User: The target is an EGF-like domain-containing protein from Pocilloporidae.

Target sequence: MYVFCLPDIDECKINVCHHSASCTNTQGSYNCTCNPGYIGDGLNCEGRFGLFHAFQLVRATDPCHHYKNLSEANRKISAITNHSPTDLCDKELPDGWYRFVGAAGTKMPTEKETNYGCGATYSGRLKDAHPRVGNVVVPMTVCFDRFPDKCEKSKSISVKYCGSYYIYKLSKTPSCPYRYCGIN

Starting minibinder: DDYEVLLLESNDPGDLEALPRLAREVVRGLPDNARGETYERTLPDGRTAEIEVISQSPDVVTVIVYVFN

Predicted starting complex, target first:
């Protein structure tokens, strides 16, 4: 039967499978299976896809028709304050979707201006460019900078392009004097 | 108008218009307990997309869309 009682070698310990494959020992042998996203025989595995996107789908009404306005003139980035205690802030802002309208401008600024505007010491700007397509809510970052142009304090928000305007899912700022700001 | 699509992670910002719409269509038709299931669709340009259901609840579904070359 056995002429020699050879020990079962755990082939999985000597890396016989492709580096993108999982190894499972079997009776006197092994089995290689390519990891998710790869195809092949487990000894050779190739990527099956070039792109991936992870989405969360949430039952909700389209917020492009269901938002609140931010319209105060002193919310525009050009509205400068020189002092406290009259600094404005958004520490009491209710959670929700908002649009900048009227005297507040049409969107968040994306570059730090050289002034200390928006009626607050720490004016918010969007860290990156606005989304160009409108069928997805995009997580983005607001930077609160005093000066110079650095992202010293930040907050995660959501942004959606509604075809001709942007809406922003905002919540209260951490404290005063942090504020969300508009620009034309 | 029944699902809002939130981008969680992507290795390429392209196709952000077509893929969210496709994900919405798949999610609308999901049976109960679809976690771990994969659904195949063809994109307008002929590429294949596979939509894997990572988690499913009455109000929130998480998927990963894989696009094949």

All structures and binding changes here are computed predictions, not measurements.

Binder L6, in strand 1, pairs backbones with target Q56 and packs against V137. Is L6->T worth keeping?

Model: Not especially; predicted binding barely changes, so the starting design remains the running best. Threonine keeps the pairing and touches target P139 instead of V137, suggesting that the backbone bond matters more than leucine's bulk.

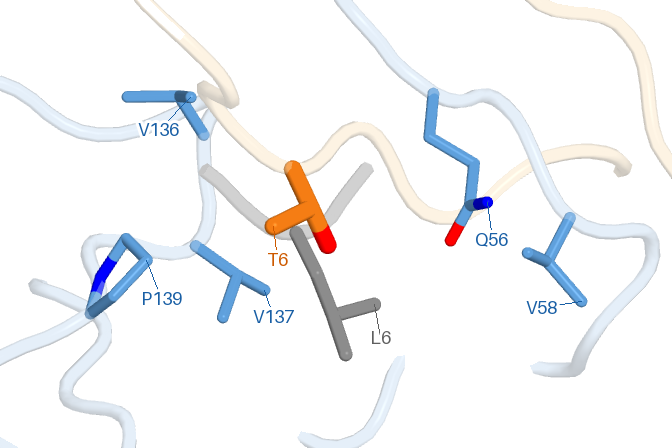
L6->T near target Q56, V137 and P139, with the old side chain gray, the new one orange and target residues blue. Dashes in these pictures mark polar contacts in a single prediction; the text counts only contacts that most of the models share.

User: Binder loop residue N11 touches target L51 and F52 and hydrogen-bonds to the G50 and F52 backbones. Does N11->Q make the binder stick better?

Model: Yes, predicted binding improves, making this the running best. Glutamine loses the G50 bond but keeps the other contacts. Binder D15, L16 and F68 gain packing against target H53, F55 and G50 respectively, while binder I64 leaves target A54. The longer side chain may let its surroundings settle more favorably.

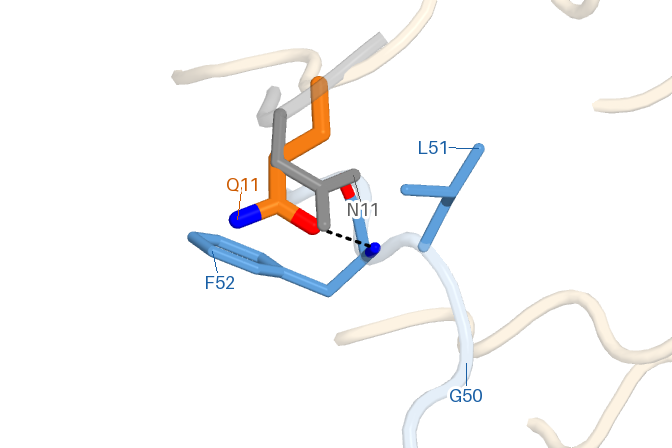
N11->Q beside target G50, L51 and F52.

User: Binder V61, in strand 4, pairs backbones with target L57. Does V61->E hold on more tightly?

Model: Seemingly not; its predicted grip loosens greatly, so valine stays. No reliable bound arrangement emerges. Glutamate favors strands less than valine does and may put a charge in greasy surroundings.

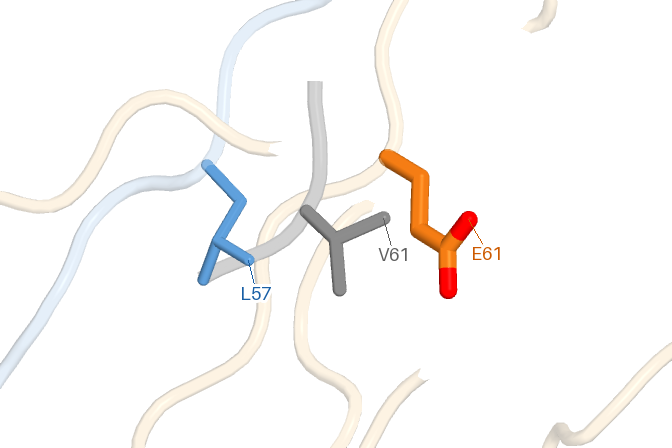
V61->E beside target L57.

User: Binder R21, in helix 1, grazes target N135, while binder F68, in strand 4, rests against target R48, F49 and G50. Is R21->D/F68->R a stronger or weaker candidate?

Model: Stronger, by prediction, and both mutations carry forward. D21 still only grazes N135, and R68 keeps just the F49 contact. Target R48 gains a salt bridge with binder E52 and packing with binder Y66, and binder L16's backbone bonds to target N135. These indirect gains may explain the improvement, but neither mutation can be credited alone.

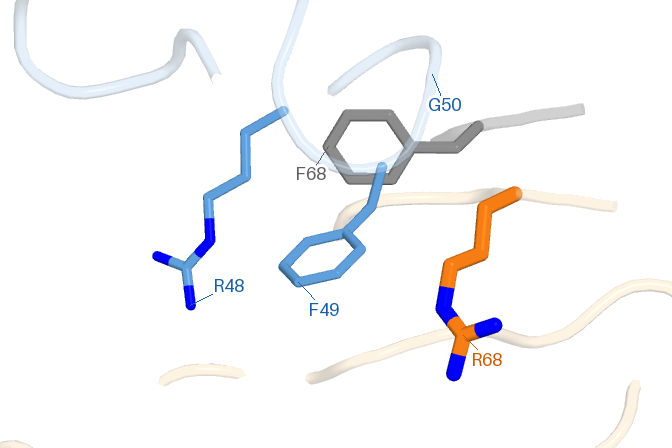
F68->R beside target R48, F49 and G50.

User: Binder L8, in strand 1, pairs backbones with target A54 and touches A54, F55 and Q56; binder R68 touches target F49. Rate L8->Y/R68->A as positive, negative or null for affinity.

Model: Negative, the predictions suggest, so neither is kept. Tyrosine retains the pairing and adds a hydrogen bond to Q56 but loses F55. Alanine trades packing against F49 for a backbone bond. Lost packing may outweigh the new bonds, though either mutation could be responsible.

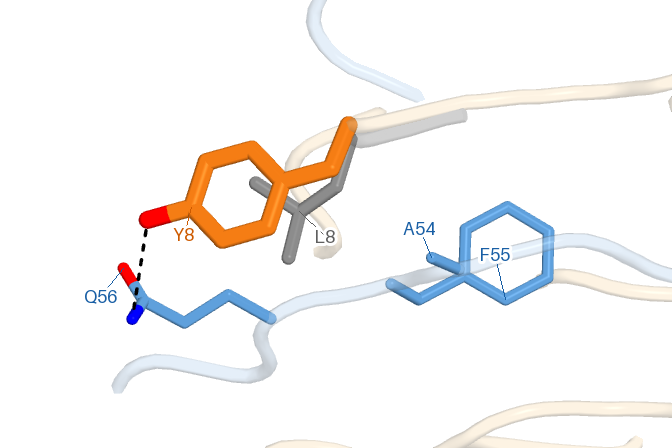
L8->Y beside target A54, F55 and Q56.

User: Binder L7, in strand 1, lies against target F55 and pairs backbones with V137; binder V61 pairs with target L57. Does L7->Q/V61->I hurt or help?

Model: It hurts predicted binding badly, leaving no dependable pose, and both are dropped. Polar glutamine beside F55 seems the likelier cause, but isoleucine's extra bulk could contribute.

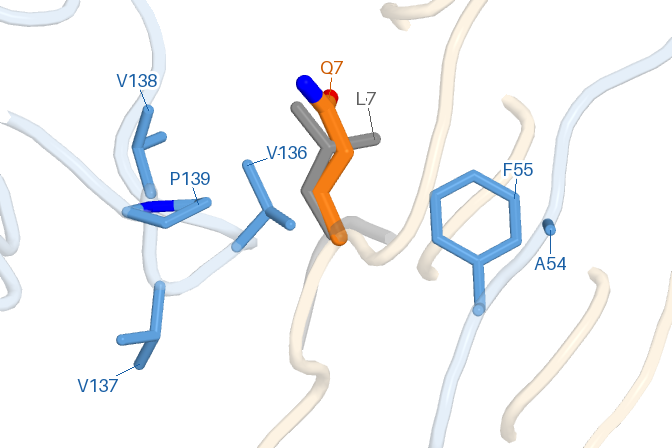
L7->Q near target F55, V137 and P139.

User: Binder V63, in strand 4, both pairs with and packs against target F55. Would V63->Y be worth adopting?

Model: No, predicted binding declines sharply, and valine stays. The variant cannot be placed with confidence. Tyrosine is probably too large for the space beside F55.

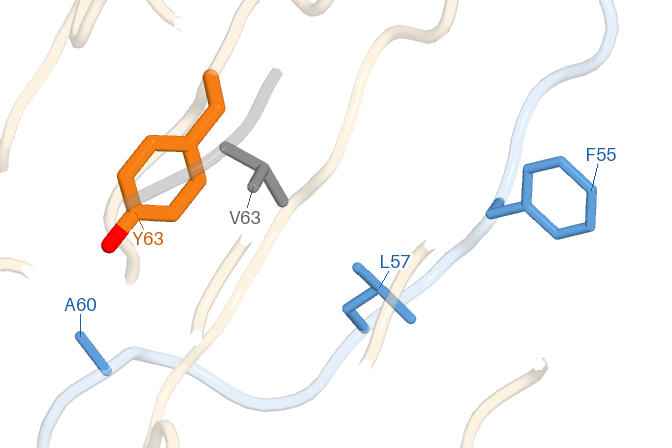
V63->Y with target F55, L57 and A60.

User: Binder E4, in strand 1, pairs backbones with target V58, touches A60 and P63, forms a salt bridge with K160 and sits near negatively charged D62. Does E4->L improve binding?

Model: Yes, predicted binding improves greatly, giving a new running best. Leucine keeps the pairing and nestles against target P63, V137 and K160. Hydrophobic packing and relief from D62's repulsion plausibly outweigh losing both the salt bridge and binder R24's hydrogen bond to the target N135 backbone.

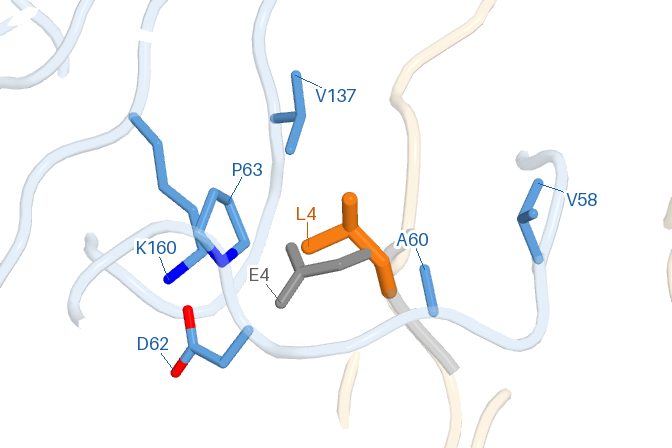
E4->L among target V58, D62, P63, V137 and K160.

User: Binder E9, in strand 1, touches target F52 and pairs backbones with A54. Does E9->F grip more tightly?

Model: Seemingly not; the modelled grip is far looser, with no trustworthy pose, so glutamate stays. Although aromatic rings can stack, this one may crowd F52 and disturb the strand pairing.

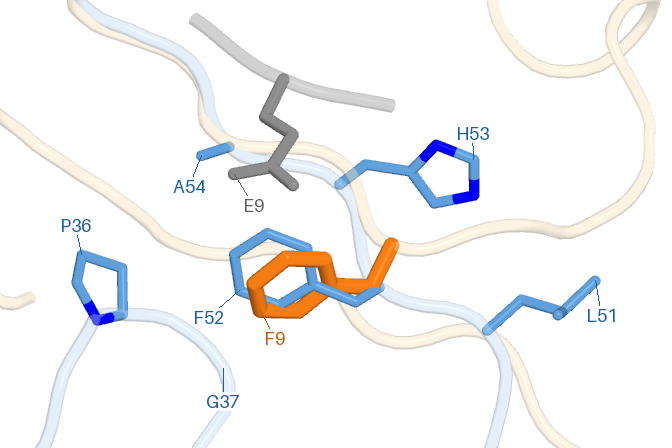
E9->F near target P36, G37, F52 and A54.

User: Binder V5, in strand 1, contacts target F55 and L57 and pairs backbones with V137. Would V5->F be stronger or weaker?

Model: Much weaker, by prediction, and it is discarded. No convincing complex emerges, perhaps because the ring overfills a space that valine fits.

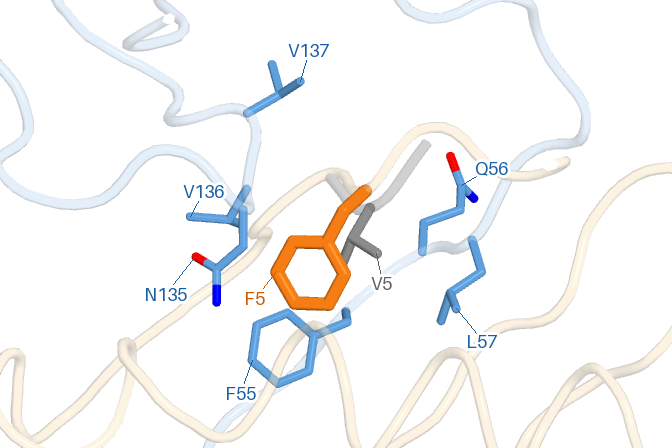
V5->F among target F55, L57 and V137.

User: Binder A18, in helix 1, only brushes target N135. How does A18->N rate for affinity?

Model: Strongly negative in the predictions, with no reliable placement, so alanine stays. The contacts do not explain this; asparagine's lower preference for helices might.

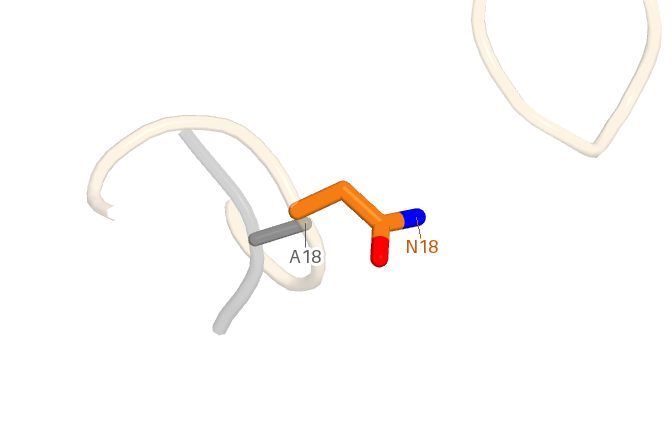
A18->N, with no target residue close enough to draw.

User: In strand 1, binder L4 touches target P63, V137 and K160, and binder L6 now touches target Q56 and V58. Does L4->I/L6->V help or hurt?

Model: It hurts modelled binding severely and leaves the pose uncertain, so both leucines remain. The replacements branch nearer the backbone and may fit poorly, but this round cannot separate them. Similarly branched threonine is tolerated at position 6 in the starting design, which tentatively points to position 4.

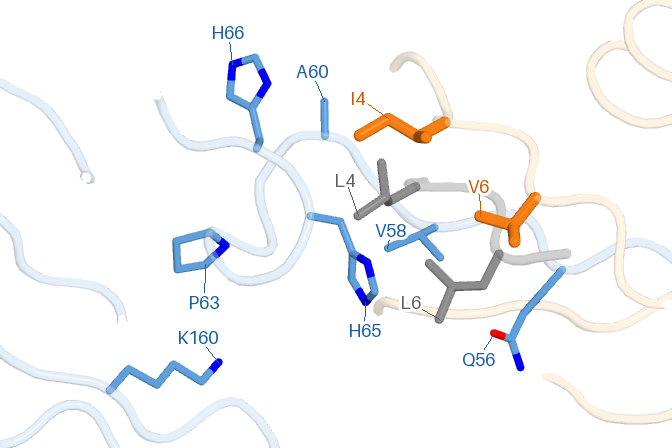
L4->I/L6->V with target Q56, V58, P63 and K160.

User: Binder D21, in helix 1, scarcely reaches target N135. Is D21->T worth keeping?

Model: No, predicted binding falls steeply, without a dependable pose, and aspartate stays. So slight a contact offers no explanation. Both arginine and aspartate allow a bound pose, so threonine's branching may be unsettling the helix.

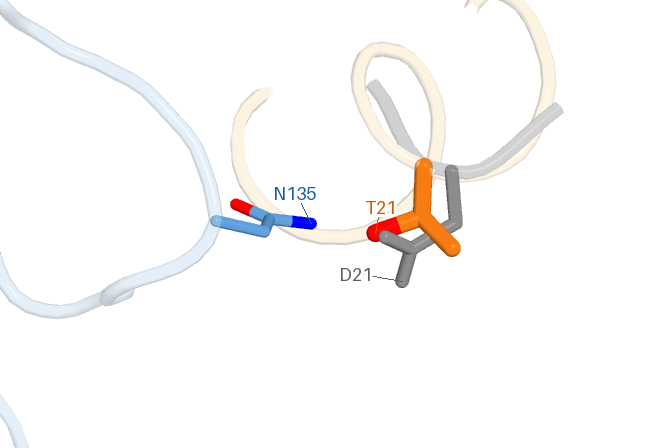
D21->T near target N135.

User: Binder E17, in helix 1, hydrogen-bonds through its backbone to target N135. Does E17->N stick better?

Model: No, predicted binding stays roughly level, and the running best is unchanged. Asparagine only skims target V133 and N135, suggesting that the lost bond contributes little.

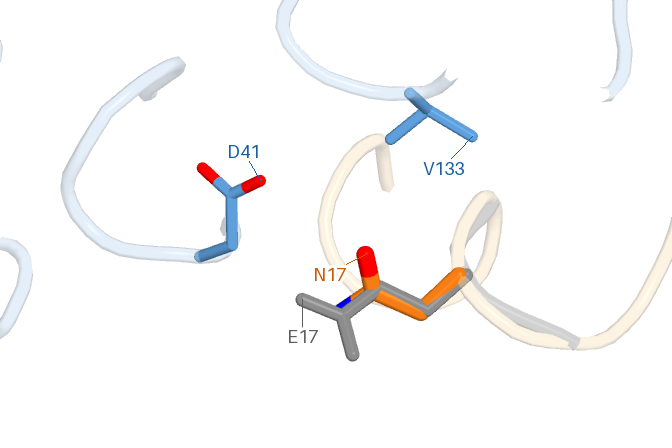
E17->N with target D41 and V133.

User: Binder V5 sits against target F55 and L57, and the backbone of binder loop residue P58 bonds to target R59. Does V5->M/P58->I hold on more tightly?

Model: Seemingly not; its computed grip loosens drastically, with no credible pose, so neither is kept. Methionine may crowd position 5, as phenylalanine seems to, or losing proline may slacken the loop.

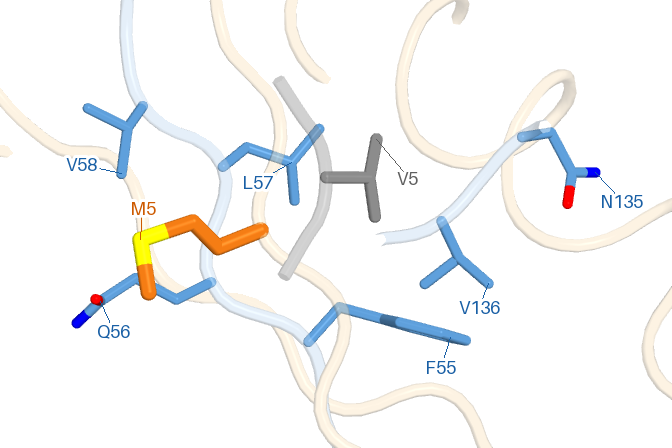
V5->M near target F55, L57 and V136.

User: Binder D2, in a loop at the start of the chain, lightly contacts target V58, R59 and A60. Is D2->F a stronger or weaker candidate?

Model: Far weaker, by prediction, so aspartate stays. The variant has no reliable pose, and those marginal contacts do not explain the loss.

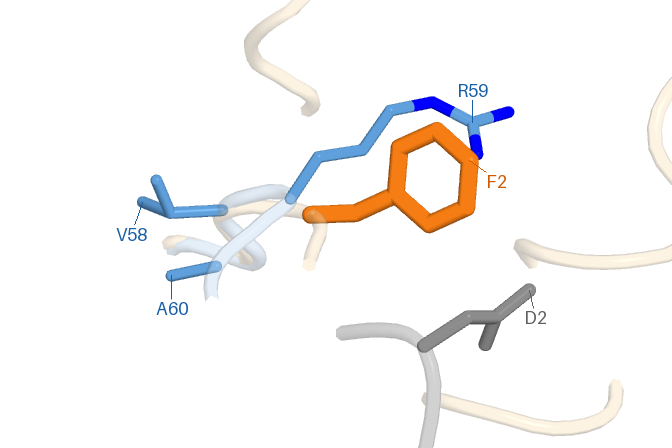
D2->F beside target V58, R59 and A60.

User: Which design is best overall, and what does this target want?

Model: The best carries E4->L/N11->Q/R21->D/F68->R. It has a confidently modelled interface and is predicted to bind far better than the start.

Final sequence: DDYLVLLLESQDPGDLEALPDLAREVVRGLPDNARGETYERTLPDGRTAEIEVISQSPDVVTVIVYVRN

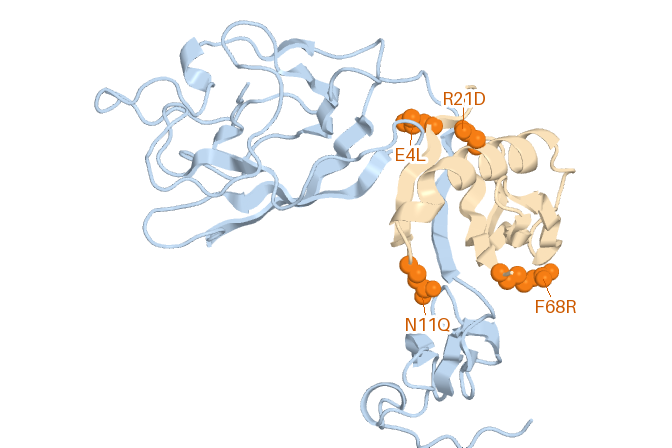
The final complex, with the target pale blue, the binder pale orange and the mutated side chains as orange spheres.

The predictions favor a binder whose strands 1 and 4 pair backbones with the target's L51 to R59 stretch, while helix 1 helps cover target H53, F55 and L57. In the binder, they favor compact valines at 5, 61 and 63, leucine at 4 against target P63, V137 and K160, and glutamine at 11 beside target F52. Binder L7 and L8 appear useful for covering target F55, though that evidence comes from paired mutations, as does the gain from binder D21 with R68.

Binder positions 6 and 17 tolerate threonine and asparagine respectively. The predictions disfavor the aromatic replacements at 2, 5, 9 and 63, glutamate at 61, asparagine at 18 and threonine at 21, so even positions that hardly meet the target call for care.